# Nanobody variants against a YecA family protein

The target was a YecA family protein from Croceibacterium xixiisoli.

Target sequence: MRIESDDSADLDFVLSALMTGAISLGEMRLWCDHAIAVLDDPPEWLLELADFDGPAAEAYTVVGFAPHGYNGSKAALAGIAVERGRVIDETFQSREAALEALRRHPDVAARFWTAFPFA

Starting nanobody, numbered sequentially along the chain: EVQLVESGGGLVQAGGSLGLSCSASGLTISLYAMGWYRQAPGKQREFVARIIFTGVTRYADTVKGRFTISRDNAKNTVYLQMNSLKPEDTAVYYCSSDNGDDGRYWGQGTLVTVSS

The predicted pose of the binder on its target:
């Protein structure tokens, strides 16, 4: 699982999914619970994130570093949010554009359901 | 409307055991993360135990090996079995559920007092 400050692609994907609206705070906390269960020595910020219930953008403050390594389509993640009947920030793209991005990036959908099988 | 109702709190001697129950209505506990938190007077509410939809459990380090979270999906009820109780376990114990966008639901709490 890639959640370290120098290798954070899985965390970057999770927080990108949160910020695009593809997952809820509750689903982020469930992901954290699964991560804690499989790690030998989970970092303190992960334990705090598993209990977090503030504004979504403040999740980055809890983490304490800038996650990186997810280079896939954030519009496709917004498309997942649209398919799930969730609200997106349309200043980034329309709901139609988000759905089109999702159709063009089936790899993002596959990664999403692998990371969030409970969603 | 979601309701979580804790029961089973009371006074117990150090070294004793106590079982808590949380009866849920308005949600299906097998679809959610359910948990126990506690708050001692003058302290912040702290995590105790959590069970997620797969049945995987997590515990605070201070209770590992002494407390067990479990559920009965048919009764829509979550349990916390507390063994080898210590005075520092004295707190109001709260049942919680995660339901995503609506935030977390909380019960009203049940008081556990552990006397030396």
């Amino acid at each position: 699982m890639r959640i370290e400050s120098d290798d954070s692609a899985d965390l970057d994907f999770v927080l990108s999914a949160l910020m695009t609206g593809a997952i809820s705070l509750g689903e982020m906390r469930l992901w954290c619970d699964h991560a804690i269960a499989v790690l030998d020595d989970p970092p303190e910020w992960l334990l705090e994130l598993a209990d977090f219930d503030g504004p979504a953008a403040e999740a980055y403050t809890v983490v304490g570093f800038a996650p990186h390594g997810y280079n896939g389509s954030k519009a496709a993640l917004a498309g997942i949010a649209v398919e799930r009947g969730r609200v997106i920030d349309e200043t980034f793209q329309s709901r139609e554009a988000a759905l089109e991005a999702l159709r063009r990036h089936p790899d993002v959908a596959a990664r999403f359901w692998t990371a969030f099988p409970f969603a | 409307e979601v309701q979580l109702v804790e029961s089973g709190g009371g006074l117990v001697q150090a070294g004793g055991s106590l079982g808590l129950s949380c009866s849920a209505s308005g949600l299906t506990i097998s679809l959610y993360a359910m948990g126990w938190y506690r708050q001692a007077p003058g302290k912040q509410r702290e995590f105790v135990a959590r069970i997620i939809f797969t049945g995987v459990t997590r515990y605070a380090d201070t209770v590992k090996g002494r407390f067990t979270i479990s559920r009965d999906n048919a009764k829509n009820t979550v349990y916390l079995q507390m063994n080898s109780l210590k005075p520092e376990d004295t707190a109001v114990y709260y049942c919680s559920s995660d339901n995503g966008d609506d935030g977390r639901y909380w019960g009203q709490g049940t008081l556990v007092t552990v006397s030396s």

All structures and effects on binding described here were computed, and none was measured experimentally.

## CDR2 and the CDR3 base

With F53Y in CDR2, predicted binding was stronger. The binder's F53 had rested against target F118, and the tyrosine kept that contact while also reaching target L30 and H34. An aromatic ring with a polar tip plausibly suited this mixture of hydrophobic side chains and histidine. The gain came even though binder R104 lost its hydrogen bond to the backbone of target D51. This variant became the working design, the base for further changes.

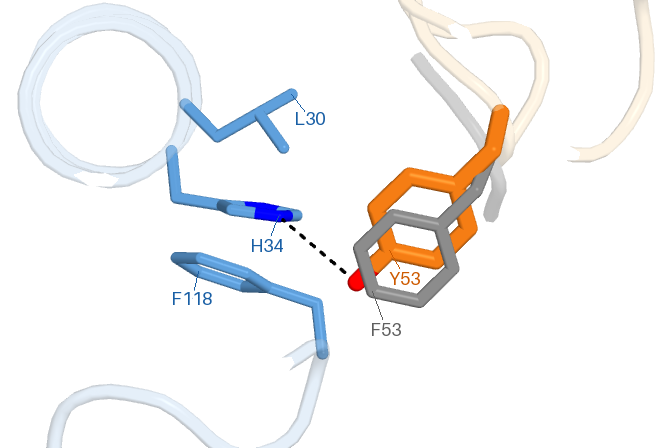
F53Y beside target L30, H34 and F118, with the old side chain in gray, the new one in orange and target residues in blue. The close-ups each come from a single predicted structure, whose polar contacts are dashed; the text follows the consensus of the predictions, so the two can differ.

R58P+D98N+N99Q was predicted to bind far worse, and no reliable model of the complex emerged. In the binder's CDR2, R58 had formed a salt bridge with target D33 and lain against target I36. In CDR3, D98 had paired with target R29, while N99 had made no consistent contact. The variant removed charges that complemented the target and put a backbone-constraining proline into CDR2. Either could have contributed, but the effects could not be separated.

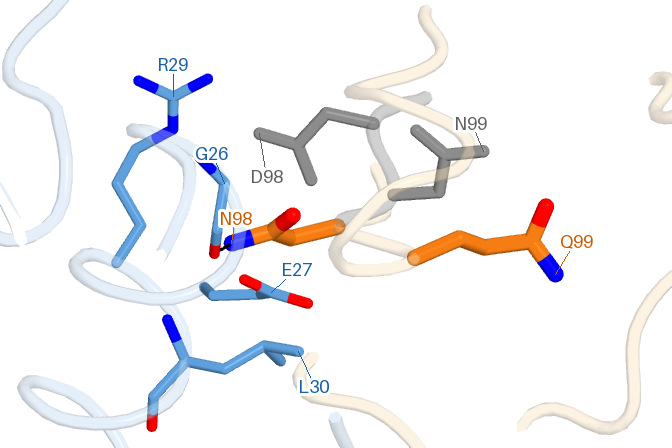
D98N and N99Q, shown with target G26, E27, R29 and L30.

For Y32F+V56I, predicted binding was stronger. Binder position 32, in CDR1, had no lasting contact with the target as either tyrosine or phenylalanine. In CDR2, V56 had only grazed target A37, whereas the longer isoleucine settled against it. Closer hydrophobic packing on this helix was a reasonable explanation, although neither change was tested alone. Both were carried into the working design.

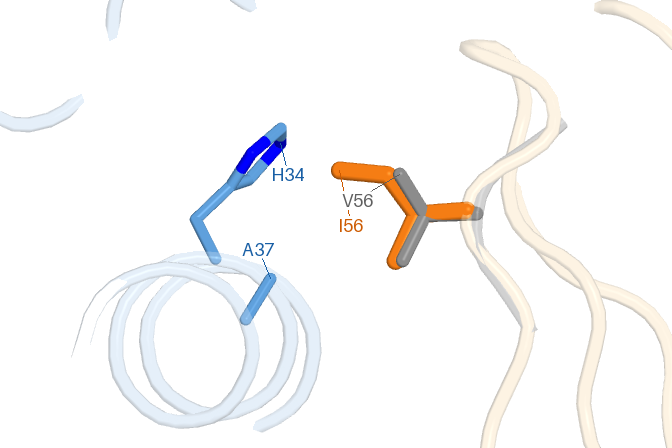
V56I next to target H34 and A37.

The R58L variant was predicted to bind far worse. Leucine still lay against target I36 and also contacted target D33 and A37, but it could not replace the arginine's salt bridge with D33. Elsewhere, binder Y53 lost contact with target L30, and binder R50 moved away from the like charge of target R29. The result suggested that hydrophobic contact was a poor substitute for a positive partner beside the acidic D33.

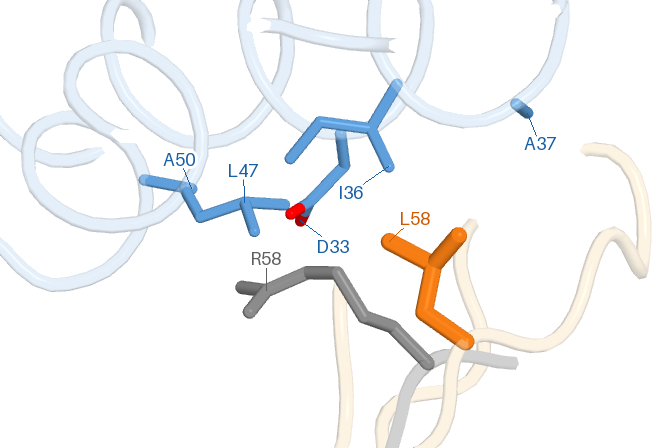
R58L among target D33, I36, A37, L47 and A50.

## CDR3 and its surroundings

G100L made predicted binding weaker. The binder's glycine had only brushed target S24, whereas leucine formed a backbone hydrogen bond to S24 and rested against target E27 and F118. These added contacts did not explain the outcome. Glycine permits backbone shapes that are costly for other residues, so the leucine may have strained the loop in this setting.

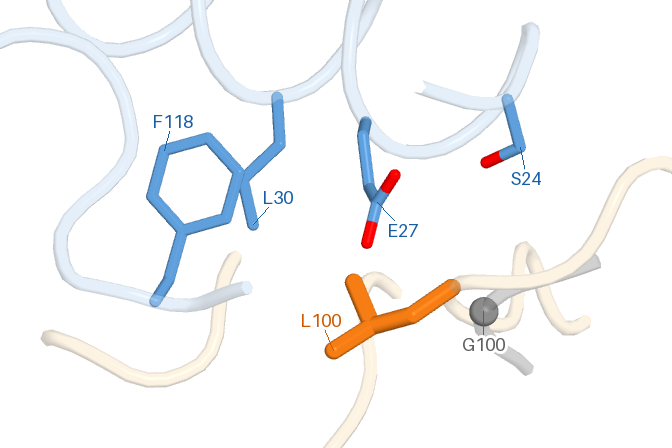
G100L with target S24, E27, L30 and F118.

With D98S, predicted binding was far weaker, and the nanobody could not be placed on the target with confidence. Binder D98 had formed a salt bridge with target R29, which a short, neutral serine could not reproduce. Because this change was made alone, it pointed to the aspartate as important in this pose. Its charge may also have helped offset the closeness of target R29 to binder R50 and R104.

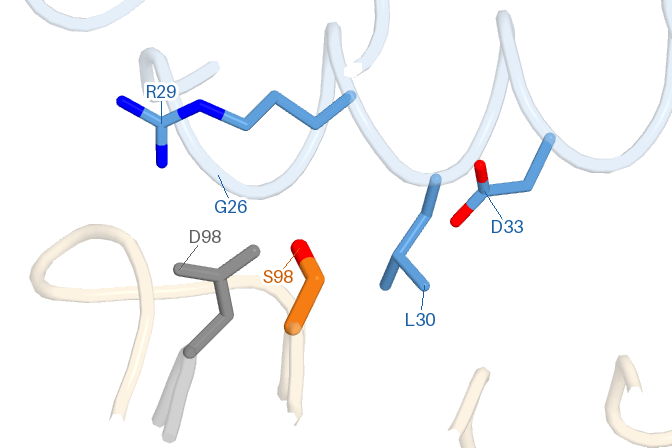
D98S near target G26, R29, L30 and D33.

N99G was predicted to bind worse. Neither the asparagine nor the glycine at this binder position held a persistent contact with the target, so the contacts offered no explanation. An indirect effect on the shape or mobility of CDR3 was possible.

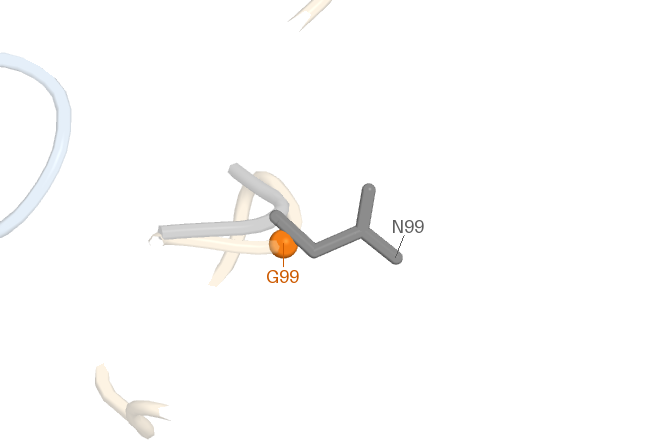
N99G, with no target residue close enough to be drawn.

The combination F32D+I56V+G103L gave far weaker predicted binding. Returning binder position 56 to valine reduced its packing against target A37 to a glancing touch. Binder position 32 remained without a regular target contact, and in CDR3 the leucine at 103 lost the marginal contact that glycine had made with target R29. These small differences did not readily account for so large a decline. Replacing an aromatic residue with a charge, or a glycine with a bulky side chain, might have disturbed the loops themselves.

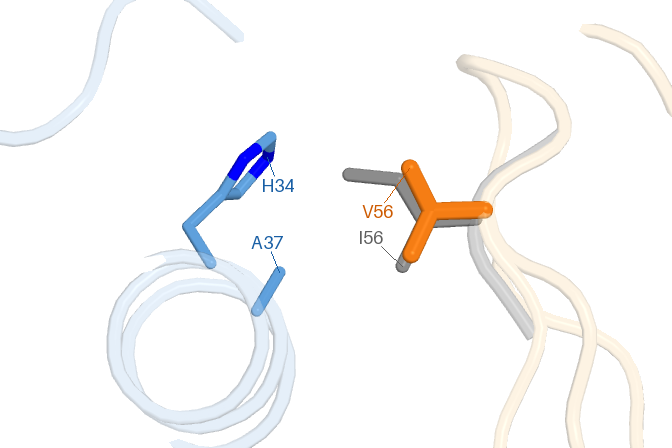
I56V beside target H34 and A37.

For R104G, predicted binding was far weaker and no dependable pose was found. The binder's arginine had formed a salt bridge with target D51 and lain along target R29, despite sharing its charge. Glycine removed both the charge and the long side chain. The pairing with D51 and the packing evidently outweighed any repulsion from R29, though added loop flexibility could also have played a part in the decline.

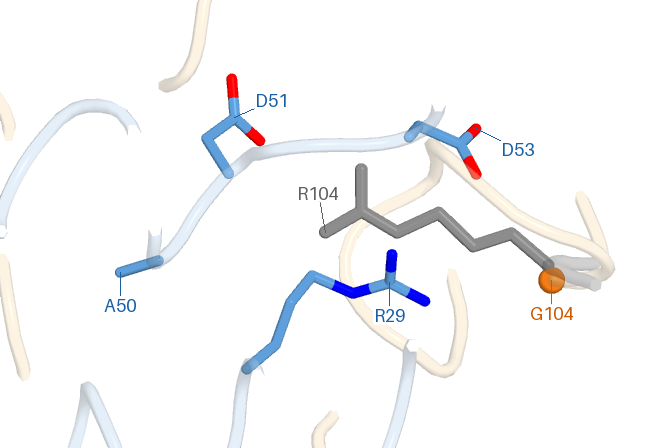
R104G laid onto the earlier design's pose, with target R29, A50, D51 and D53.

## Contacts around target D33

R50K+R58G+D98E was predicted to bind far worse, leaving the arrangement of the complex uncertain. Binder R50 and R58 had both formed salt bridges with target D33, and binder D98 had paired with target R29. Lysine and glutamate preserved the charges at 50 and 98 but altered their reach and geometry, while glycine removed the side chain at 58. Since R58L alone had already been costly, this variant could not establish whether the conservative changes were tolerable.

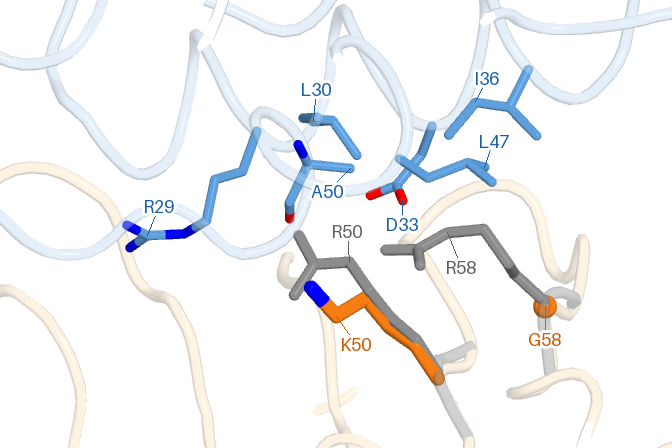
R50K and R58G laid onto the earlier design's pose, with target R29, L30, D33, I36, L47 and A50.

With I52L in CDR2, predicted binding was far weaker, and no pose could be trusted. The binder's isoleucine had fitted against L30, D33 and H34 on a target helix. Leucine has the same size and similar hydrophobicity but branches one carbon farther from the backbone. This position therefore appeared to depend on side-chain shape, whether for fitting the helix or for supporting CDR2.

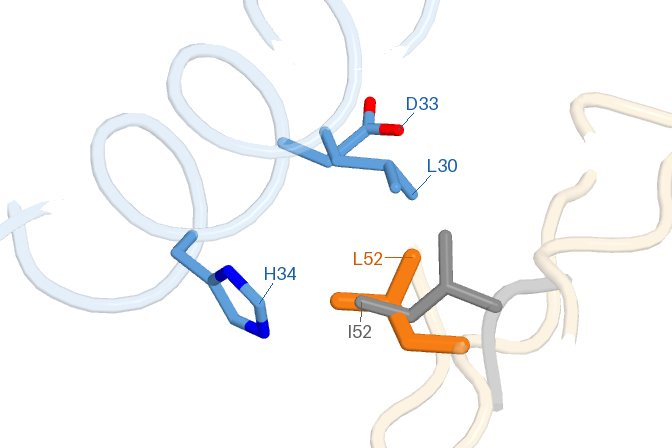
I52L against target L30, D33 and H34.

## The CDR3 tip and CDR1

N99G+G100L+G103E was predicted to bind better, and the nanobody shifted on the target. Binder G99 now lightly touched target G26 and E27, where asparagine had made no stable contact. Binder L100 again went beyond glycine's faint contact, forming a backbone hydrogen bond to target S24 and resting against target E27 and F118. Binder E103 lost glycine's slight touch on target R29 and made no regular contact of its own.

The shift also affected CDR2. Binder R50 moved away from target R29 and stopped packing against target D33, instead lying against target A50 and D51 and hydrogen bonding to the A50 backbone. Binder I52 lost contact with target L30. N99G and G100L had each weakened predicted binding alone, so their effects depended on context. A glycine at 99 may have restored flexibility lost at 100, but G103E was never isolated and could also have been responsible. All three changes entered the working design.

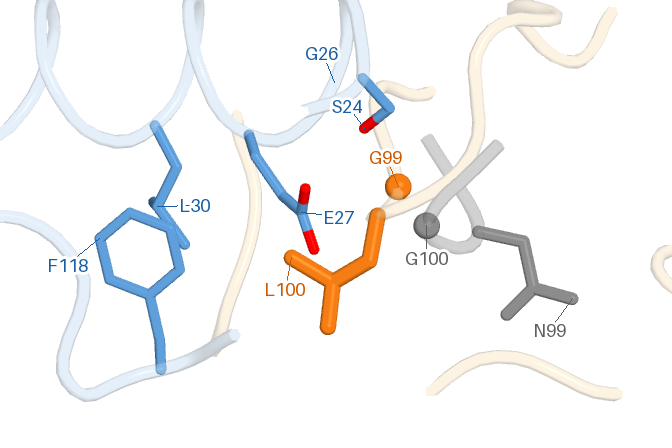
G100L and N99G, shown with target S24, G26, E27, L30 and F118.

L31P in CDR1 made predicted binding stronger. Leucine and proline at this binder position both made only marginal contact with target L30. Binder I52 gained contact with target A37, while binder Y53 lost its packing on target L30 and a hydrogen bond to target H34. This exchange did not clearly explain the gain, although proline may have stiffened CDR1 and adjusted the neighboring CDR2. The change was kept in the working design.

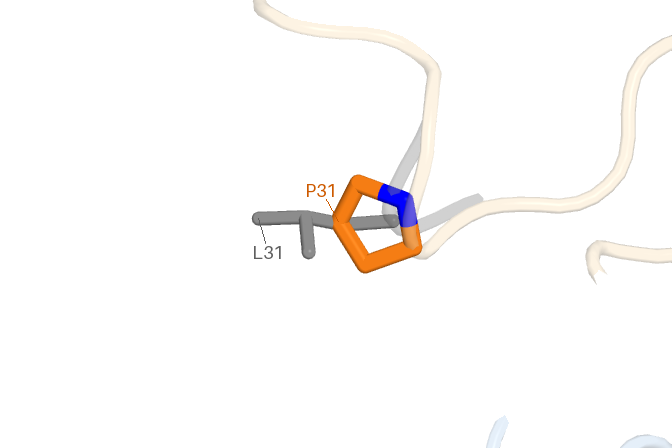
L31P, with no target residue near enough to be shown.

For G99T, predicted binding was far weaker. The binder's glycine had skimmed target G26 and E27, and threonine retained only the light touch on G26. So minor a loss did not explain the size of the effect. With leucine now at 100, the loop may have needed a backbone shape at 99 that a branched threonine could not easily adopt.

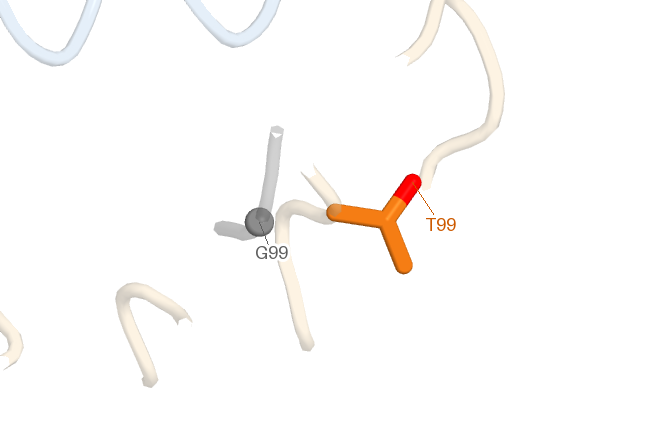
G99T, with no target residue within drawing distance.

## The acidic surface and flanking loops

The R50S+R58E+R104Y variant was predicted to bind far worse and yielded no convincing pose. In the working design, binder R50 formed salt bridges with target D33 and D51 and a hydrogen bond to the backbone of target A50. Binder R58 now paired with target E44 and lay against target L47 and E48. Binder R104 contacted target R29 and held target D51 through both its side chain and its backbone. The variant removed these positive charges from an acidic surface and introduced a negative one, which probably explained the decline, though the share of each change was unknown.

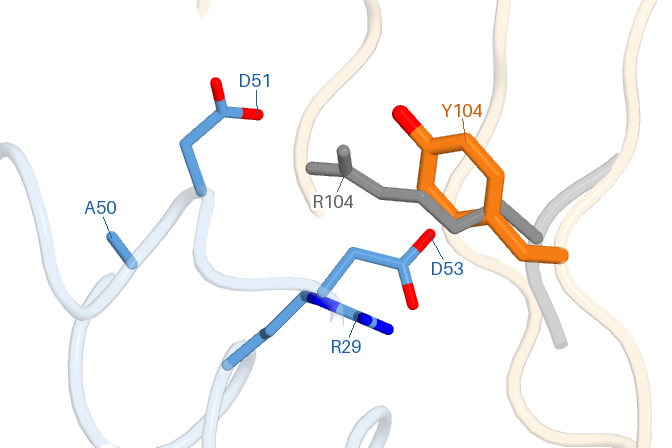
R104Y laid onto the earlier design's pose, with target R29, A50, D51 and D53.

With F32D+Y53R+L100E, predicted binding was far weaker and the pose moved. Binder D32 pressed against target L30, which phenylalanine had only grazed. Binder R53 held no steady contact in place of the tyrosine's packing on target D33, H34 and A37. Binder E100 only brushed target S24, losing leucine's hydrogen bond to it and its packing on target E27, a residue that might repel glutamate.

Binder R50 also left target A50 and D51 to pack against target D33 again, while binder I52 reached target L30 and binder I56 reached target H34. The charged replacements seemed poorly suited to these packing sites, but none could be singled out.

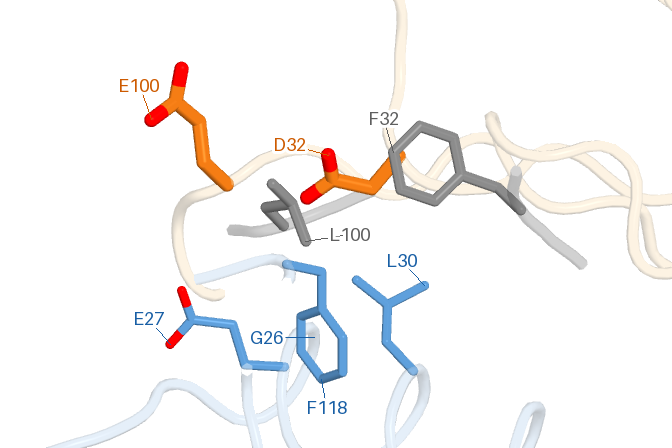
L100E and F32D, shown with target G26, E27, L30 and F118.

## What the target wants from a binder

The best design carried L31P+Y32F+F53Y+V56I+N99G+G100L+G103E. It was predicted to bind far better than the starting nanobody, and its interface was modelled with confidence.

Best design: EVQLVESGGGLVQAGGSLGLSCSASGLTISPFAMGWYRQAPGKQREFVARIIYTGITRYADTVKGRFTISRDNAKNTVYLQMNSLKPEDTAVYYCSSDGLDDERYWGQGTLVTVSS

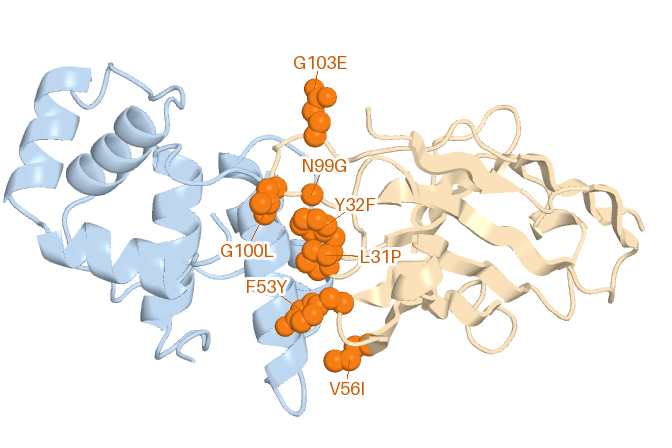
The whole final complex, with the target in pale blue, the binder in pale orange and side chains that differ from the start as orange spheres.

The predictions favored long, positive side chains facing the target's acidic helices: binder R50 at target D33 and D51, binder R58 at target E44, and binder R104 at target D51. The binder's framework Y37 also hydrogen bonded to target D51, but was never varied. Alongside these charges, the predictions favored shape-matched packing by binder I52, Y53 and I56 on the helix bearing target D33, H34, I36 and A37, with isoleucine strongly preferred to leucine at 52.

In the binder's CDR3, the favored combination was G99, L100 and E103, with L100 at target S24 and E27. The unvaried binder D101 and D102 completed this edge, D101 through a backbone hydrogen bond with target G26, and D102 through a salt bridge with target R86 and a hydrogen bond to the backbone of target L25. Binder D98 mattered in the earlier pose, but finally sat near the like-charged target D33 and was not retested there. In CDR1, proline was favored at 31, probably for an indirect reason.

The predictions argued against removing the interface arginines, placing threonine at binder position 99, or introducing charges together at binder positions 32, 53 and 100. They also cautioned against judging a change by added contacts alone, since the same CDR3 change could accompany weaker or stronger predicted binding depending on its neighbors.